# Fitting a minibinder to a strand of a DUF1918 protein

A phenylalanine offers its aromatic ring from a strand of the target, a DUF1918 domain-containing protein from Nocardia. A 93-residue minibinder is modelled against this strand. Every verdict on binding here comes from assessing predicted structures, so neither structures nor outcomes are measured.

Target sequence: MHAKPGDWLVIEGHTVGCAVRRGLIEEVHSADGSPPYLVHWTDDGHRALTFPGPDAYVLTGSELRAQEEVAAARFSSMQHQPSHPV

Starting binder: SIRIRMEFSSPERAYEVMRELMNSEFMEARRRGEAIRMHIELYPPDNILEVEVVFKSREVMERYRRIARRILRRIRRRYSPEELRGIRMRVRQ

The two are predicted to dock like this:
Amino acid sequence: MHAKPGDWLVIEGHTVGCAVRRGLIEEVHSADGSPPYLVHWTDDGHRALTFPGPDAYVLTGSELRAQEEVAAARFSSMQHQPSHPV
Amino acid sequence: SIRIRMEFSSPERAYEVMRELMNSEFMEARRRGEAIRMHIELYPPDNILEVEVVFKSREVMERYRRIARRILRRIRRRYSPEELRGIRMRVRQ
């Protein structure tokens, strides 16, 4: 796993009550981009020096933006074909 | 799963222990593919170090529980109560 400041750490939530987490990688202290990373978590606002496990992925800012554009397009399509009333 | 929480009086001591854990026999679970989920986080404002590991099976977990216990005893002996204010380990399934 390799990351740069400005990349995003994403943790998959696959258990009941666990949501997908996203955090901005603010610092990378290794020369080769390996963990740990200083992460600013968007869901709780905490900063943590994080050593991630096999359930985590790194996305670039452009990759995250692309994901958000796809999600936004899907949401707009759902609104144009409105869900069933109440 | 094994969850460990340690509370330190300083960020330096918390970071030292984080680095020790990253290089410990406990991390062999990651390298051997015996951990499904593994997470080490250090929270600088409170100097709290948290570890969570979900293992493939109860048998694997029980082996690493003994390893974790040895490591935590070594850490507890190294630091004064002022430096290391609390250690909690919780084992589930």
């Amino acid at each position: 796993m390799h990351a740069k400041p400005g990349d995003w750490l994403v943790i998959e939530g696959h258990t009941v009550g666990c949501a997908v987490r996203r955090g901005l990688i603010e610092e990378v202290h290794s020369a080769d981009g390996s963990p740990p990373y200083l992460v600013h978590w968007t869901d709780d606002g905490h900063r943590a020096l994080t050593f991630p496990g096999p359930d985590a992925y790194v996305l670039t800012g452009s990759e995250l933006r692309a994901q958000e554009e796809v999600a936004a397009a899907r949401f707009s399509s759902m609104q144009h074909q409105p869900s069933h009333p109440v | 799963s094994i969850r460990i929480r340690m509370e330190f009086s300083s960020p330096e001591r918390a970071y030292e222990v984080m680095r020790e854990l990253m290089n410990s026999e406990f991390m062999e679970a990651r390298r051997r593919g015996e951990a499904i989920r593994m997470h080490i986080e250090l929270y600088p404002p409170d100097n709290i170090l948290e570890v969570e590991v979900v293992f493939k099976s109860r048998e694997v977990m029980e082996r690493y529980r003994r390893i974790a216990r040895r490591i935590l005893r070594r850490i507890r002996r190294r630091y004064s109560p002022e430096e290391l204010r609390g250690i909690r380990m919780r084992v589930r399934q």

The binder's second strand pairs with the target through backbone hydrogen bonds, while its first two helices lie over target Pro36, Leu49 and Phe51. Each round makes substitutions in the incumbent, the best binder so far, and only an improvement is carried forward.

## The paired strand and its surroundings

Round 1 changes methionine 27 to tyrosine, alanine 35 to aspartate and glutamate 41 to valine. Met27, in the second helix, rests on target Phe51, and loop residue Ala35 grazes target Pro54. Glu41, on the paired strand, hydrogen-bonds to target Trp41 and Thr50. Can this variant out-bind the incumbent?

No, it is predicted to fall short. No reliable bound arrangement emerges. Valine cannot make glutamate's side-chain hydrogen bonds, but any of the substitutions could be responsible.

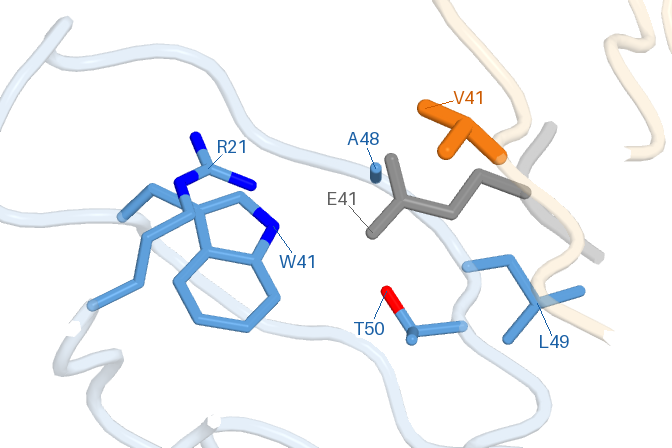
Glutamate 41 to valine, laid onto the earlier pose near target Arg21, Trp41 and Thr50, with the old side chain gray, the new one orange and target residues blue. In every panel, a dashed line is a polar contact in that particular model; the discussion ignores those that don't recur across predictions.

Round 2 changes leucine 72 to methionine in the third helix, where the leucine has no lasting contact with the target. Does this do anything to binding at all?

Not really, the prediction is neutral. Methionine makes no lasting contact either, which probably explains why the exchange matters so little.

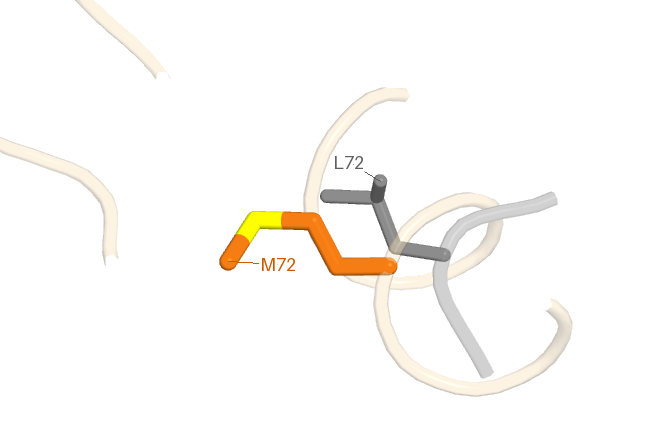
Leucine 72 to methionine, with no target residue near enough to draw.

Round 3 changes methionine 38 to histidine, at a strand position whose backbone bonds to target Gly53. How well does the binder bind afterward?

Probably less well than before, and the model cannot place it with confidence. Histidine has the same backbone groups, so the likely trouble is fitting a rigid, polar ring where a flexible chain sat.

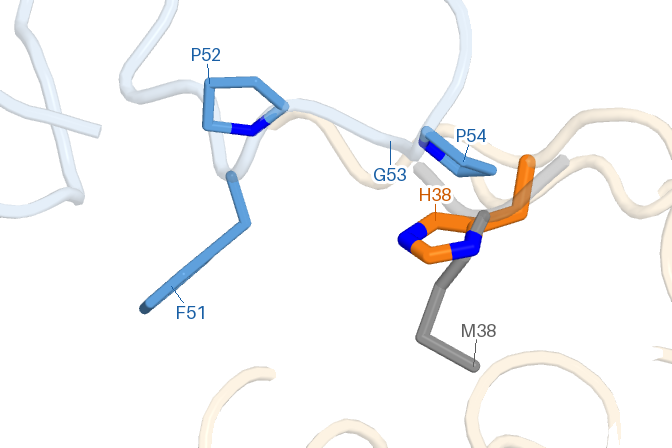
Methionine 38 to histidine, beside target Phe51 through Pro54.

Round 4 changes arginine 37 to tyrosine, methionine 38 to glutamine and proline 44 to aspartate. On the strand, Arg37 forms a salt bridge with target Asp55 and Met38 pairs with target Gly53. Loop residue Pro44 brushes target Arg47 and Ala48. Is this an improvement in binding?

No, it is a predicted regression, with no dependable placement. Losing the charge that pairs with target Asp55 is one plausible cause, though it is not tested alone.

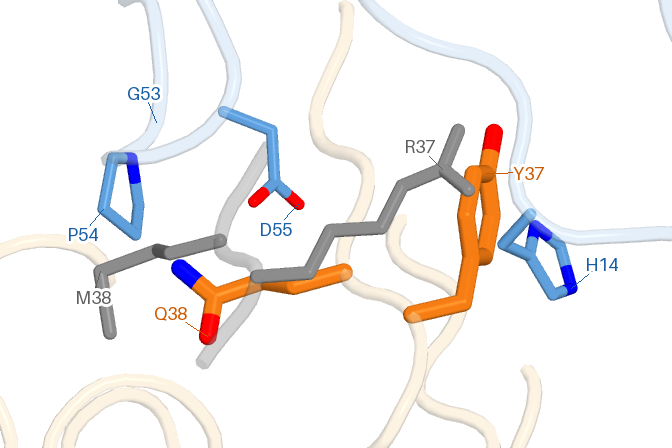
Methionine 38 to glutamine and arginine 37 to tyrosine, near target His14, Gly53, Pro54 and Asp55.

Round 5 changes leucine 42 to tyrosine. This strand residue meets target Leu49 through both backbone bonding and side-chain packing. True or false: the variant would outperform the incumbent.

False, it is expected to underperform. Its position on the target becomes uncertain. Either the bulky ring or its hydroxyl could disturb the fit between the leucines.

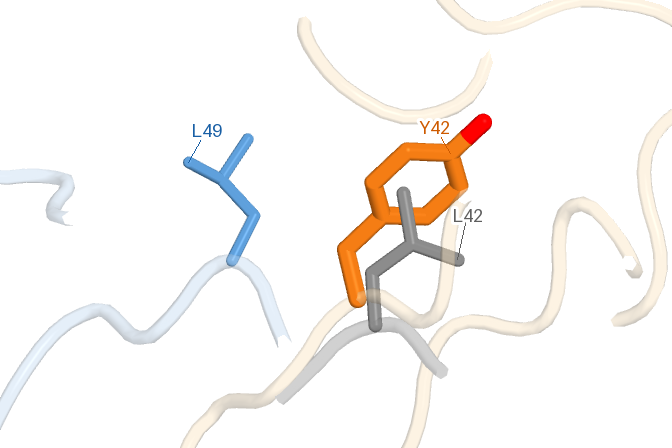
Leucine 42 to tyrosine, opposite target Leu49.

Round 6 changes leucine 42 to phenylalanine, at the same contact with target Leu49. In deciding what to keep, should we expect worse binding than the incumbent's?

Yes, the prediction is worse, again without a settled complex. Phenylalanine has no hydroxyl, so side-chain shape looks a better explanation than polarity.

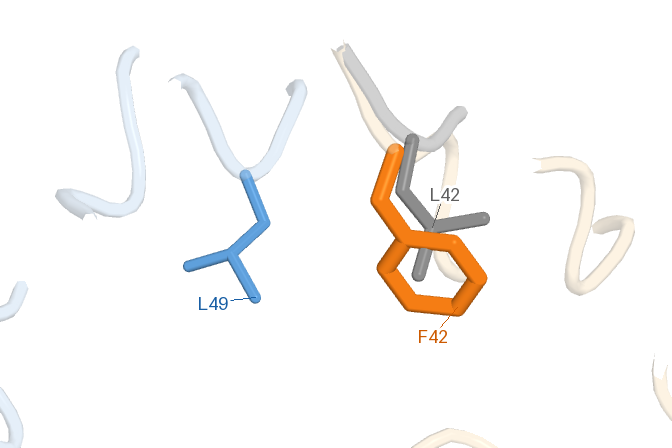
Leucine 42 to phenylalanine, opposite target Leu49.

Round 7 changes arginine 30 to valine, isoleucine 40 to tryptophan and tyrosine 43 to threonine. Helix residue Arg30 and strand residue Ile40 both press against target Phe51, and Arg30 also bonds to the backbone of target Pro52. Tyr43 covers target Ala48. Can this variant out-bind the incumbent?

No, it falls short in the prediction and finds no convincing placement. Tryptophan may crowd the target's ring while the smaller residues give up contacts, but these effects cannot be separated.

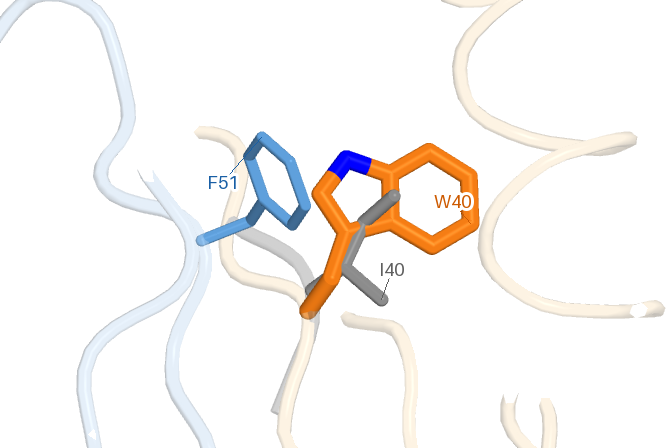
Isoleucine 40 to tryptophan, beside target Phe51.

Round 8 changes isoleucine 36 to glutamine at the start of the strand, which only skims target Pro54 and Asp55. Does this affect binding at all?

Not really, the computed effect is neutral. Glutamine skims the same residues, suggesting that the interface does not need a hydrophobic side chain here.

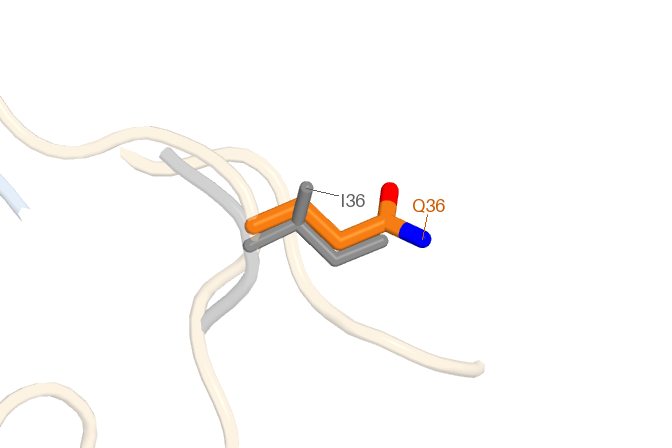
Isoleucine 36 to glutamine, with no target residue within drawing range.

Round 9 changes isoleucine 40 to histidine. Ile40 both pairs with the backbone of target Phe51 and packs against that residue. How well does this version bind?

Probably less well than before, with no trustworthy bound model. A flat, polar ring is presumably a poor replacement for a branched hydrocarbon next to phenylalanine.

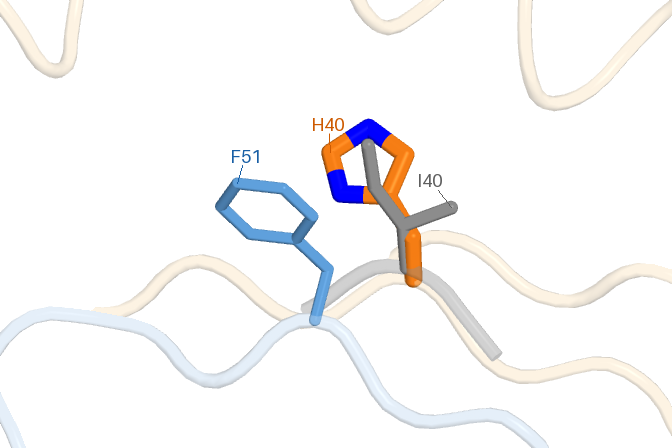
Isoleucine 40 to histidine, beside target Phe51.

Round 10 changes isoleucine 40 to aspartate, at that same contact with target Phe51. Does this represent an improvement?

No, predicted binding regresses, and the placement is again unresolved. Aspartate offers little nonpolar surface, and shielding its charge from water beside the ring would probably be costly.

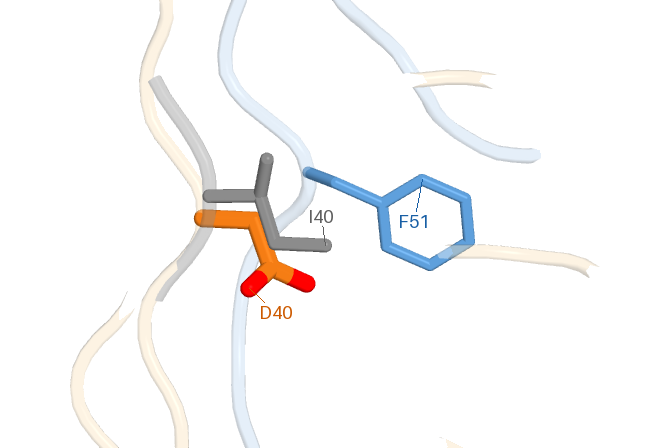
Isoleucine 40 to aspartate, beside target Phe51.

## The strand and the loop leading into it

Round 11 changes alanine 35 to leucine, in the loop that lightly touches target Pro54. True or false: this variant would outperform the incumbent.

True, it is predicted to bind better and becomes the incumbent. Leu35 still only grazes target Pro54, but binder Met38 now packs against target Phe51, and binder His39 hydrogen-bonds to target Asp55. The benefit may be indirect, through the seating of the neighbouring strand.

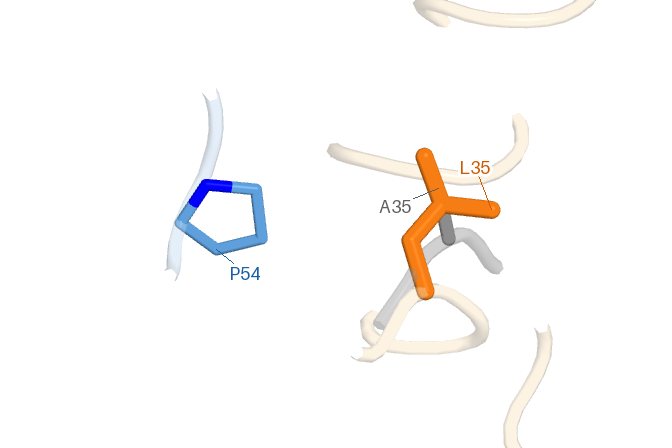
Alanine 35 to leucine, near target Pro54.

Round 12 changes leucine 42 to methionine, where the strand lies against target Leu49. Should this variant bind worse than the incumbent?

Yes, far worse by prediction, with no clear bound arrangement. Even a flexible hydrophobic residue of similar size fails to stand in, which suggests that leucine's particular branching matters.

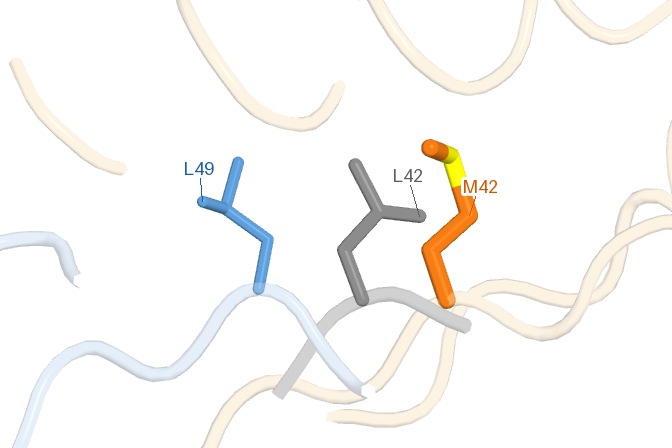
Leucine 42 to methionine, opposite target Leu49.

Round 13 changes histidine 39 to arginine. From the strand, His39 leans on target Ile11 and hydrogen-bonds to target Asp55. Can this variant out-bind the incumbent?

Yes, in the prediction it can, so Arg39 is carried forward with Leu35. The arginine merely brushes target Phe51. Binder Met38 gains packing against target Gly53, while binder Glu41 loses a salt bridge with target Arg21. These contacts do not readily explain the gain.

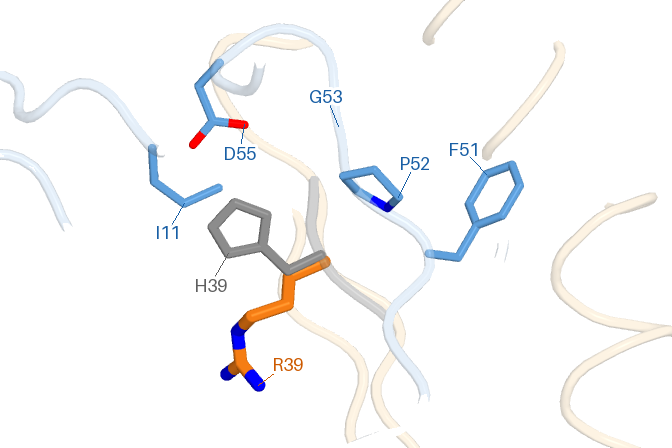
Histidine 39 to arginine, among target Ile11, Phe51, Pro52, Gly53 and Asp55.

Round 14 changes tyrosine 15 to tryptophan, methionine 38 to leucine and leucine 42 to valine. Tyr15, in the first helix, joins Leu42 against target Leu49, while Met38 contacts target Phe51 and Gly53. Does this do anything to binding?

Yes, it greatly weakens predicted binding. Leu38 preserves the old contacts and binder Met18 gains packing against target Phe51. However, Trp15 scarcely reaches target Leu49, and Val42 keeps only backbone bonding. Uncovering that target leucine is a likely cause, though no substitution is isolated.

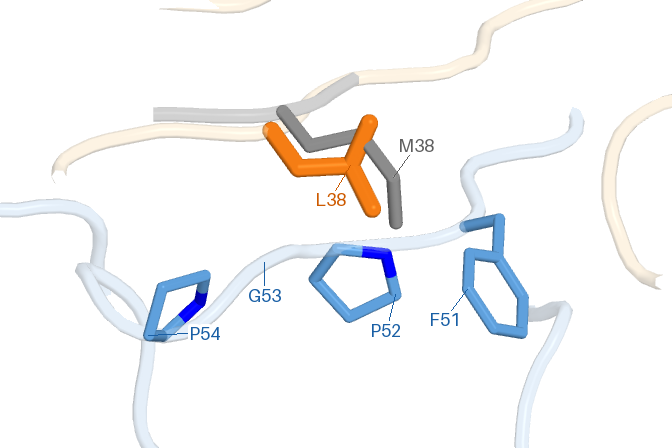
Methionine 38 to leucine, beside target Phe51 through Pro54.

## The flanking loops and the strand between them

Round 15 changes proline 44 to leucine, in the loop that grazes target Arg47 and Ala48. How well does the binder bind now?

Probably less well than before, according to the model. Leucine has the backbone NH that proline lacks, and a backbone hydrogen bond to target Arg47 appears. Binder Glu41, however, loses its packing against target Ala48, so the new bond may come at a cost to the nearby fit.

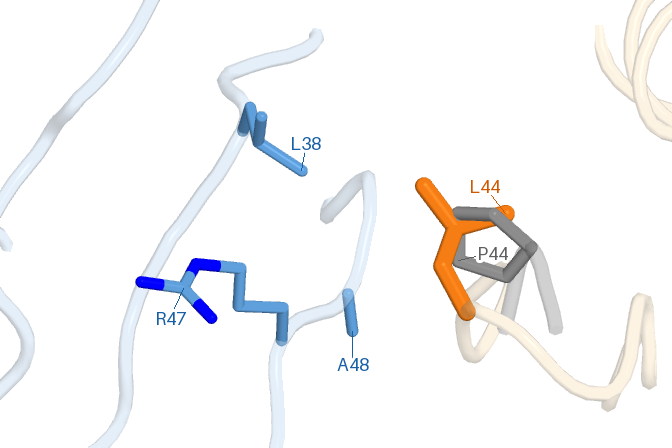
Proline 44 to leucine, near target Leu38, Arg47 and Ala48.

Round 16 returns leucine 35 to alanine, where the leucine makes only glancing contact with target Pro54. Is this an improvement?

No, it is a large predicted regression. Alanine touches the target just as lightly, but binder Met38 loses its packing against target Phe51 as binder Arg30 gains it. This fits the idea that Leu35 helps seat the strand in this design.

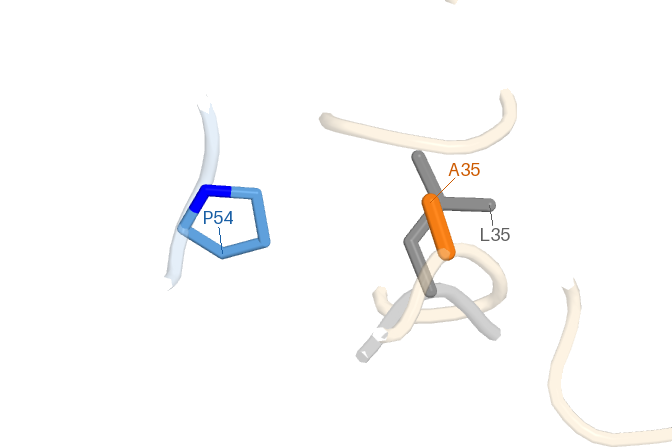
Leucine 35 to alanine, near target Pro54.

Round 17 combines leucine 35 to alanine, proline 44 to leucine and valine 53 to serine. Leu35 skims target Pro54, and Pro44 skims target Arg47 and Ala48. Val53, in the binder's third strand, has no persistent target contact. True or false: this variant would outperform the incumbent.

True, it is predicted to do so, and all three substitutions are kept. Ala35 still skims target Pro54, Leu44 bonds to the backbone of target Arg47, and Ser53 has no persistent contact. Binder Arg39 now rests on target Thr50, though close to the like charge of target Arg21. Packing against target Phe51 passes from binder Met38 to Arg30, and both stop packing against target Gly53.

Each loop substitution is harmful alone, so the gain seems to depend on the combination. Serine might adjust the binder's sheet, but it is never tested separately.

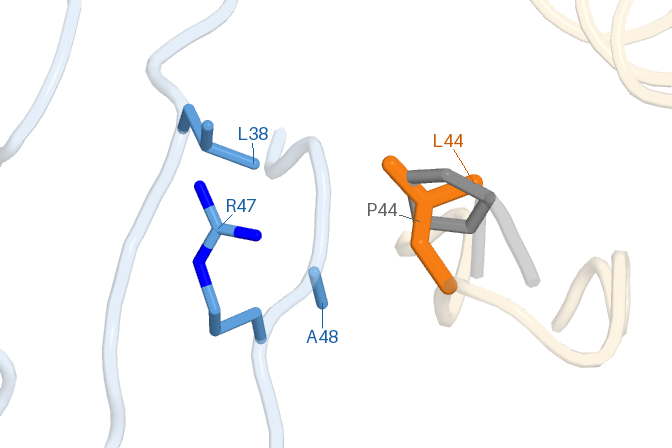
Proline 44 to leucine within the combined variant, near target Leu38, Arg47 and Ala48.

Round 18 changes isoleucine 40 to valine, removing a single carbon from the side chain against target Phe51. Should we expect worse binding than the incumbent's?

Yes, the prediction is far worse. Val40 keeps the backbone pairing but loses the packing. Binder Met22, Met27 and Arg37 also lose packing against target Pro36, Phe51 and Asp55, respectively. Isoleucine's extra reach apparently helps hold a wider patch together.

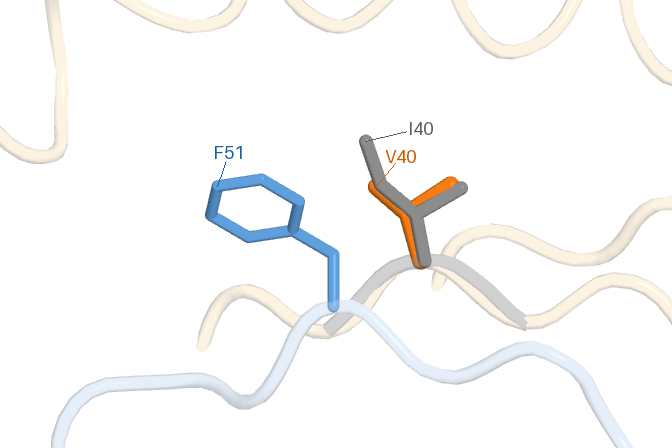
Isoleucine 40 to valine, beside target Phe51.

Round 19 changes isoleucine 36 to arginine, where the strand lightly meets target Pro54 and Asp55. Can this variant out-bind the incumbent?

No, it is a predicted tie, so Ile36 stays. Binder Glu41 gains a hydrogen bond to target Thr50, but the arginine makes the same faint contacts and no salt bridge. A nearby opposite charge is apparently not enough.

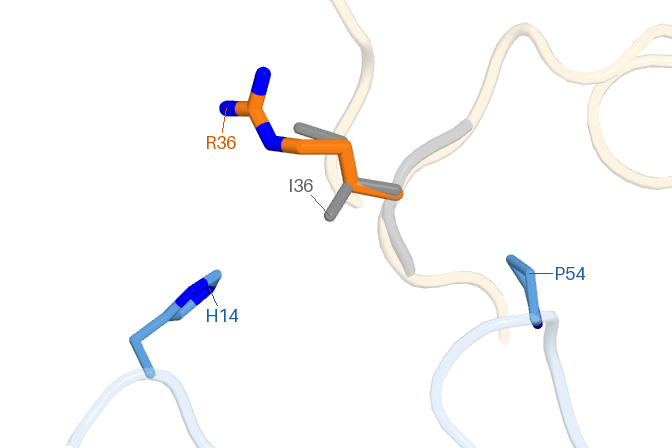
Isoleucine 36 to arginine, near target His14 and Pro54.

## The whole interface

The best design comes from round 17 and is predicted to bind far better than the start. It carries histidine 39 to arginine, proline 44 to leucine and valine 53 to serine.

Final binder: SIRIRMEFSSPERAYEVMRELMNSEFMEARRRGEAIRMRIELYLPDNILEVESVFKSREVMERYRRIARRILRRIRRRYSPEELRGIRMRVRQ

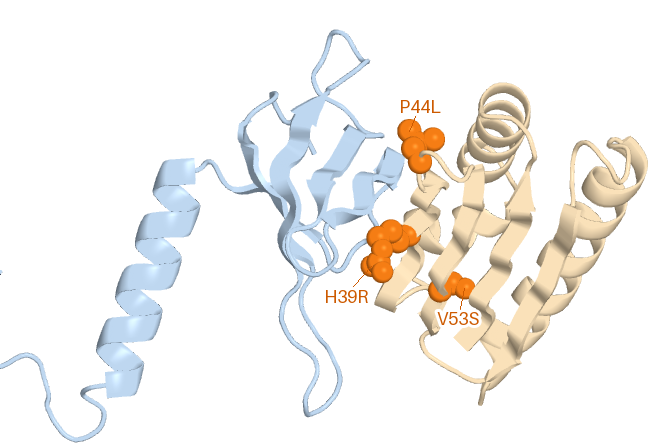
The final complex, with the target pale blue, the binder pale orange and side chains that differ from the start as orange spheres.

The predictions favor a binder whose backbone pairs at positions 38, 40, 42 and 44 with target Gly53, Phe51, Leu49 and Arg47. They favor closely fitted hydrophobic side chains along it: isoleucine at 40, leucine at 42, and methionine over histidine at 38. From the helices, Tyr15 and Met18 cover target Leu49, while Met22, Met27 and Arg30 surround target Phe51. Charges border this patch, with binder Arg37 and Arg39 meeting target Asp55 and binder Glu41 meeting target Arg21.

The predictions discourage polar or shorter residues at binder position 40, and aromatic residues or methionine at 42. Positions 36 and 72 tolerate the substitutions tried. Positions 35, 44 and 53 are best judged together, since substitutions that lower predicted binding alone can belong to a better combination.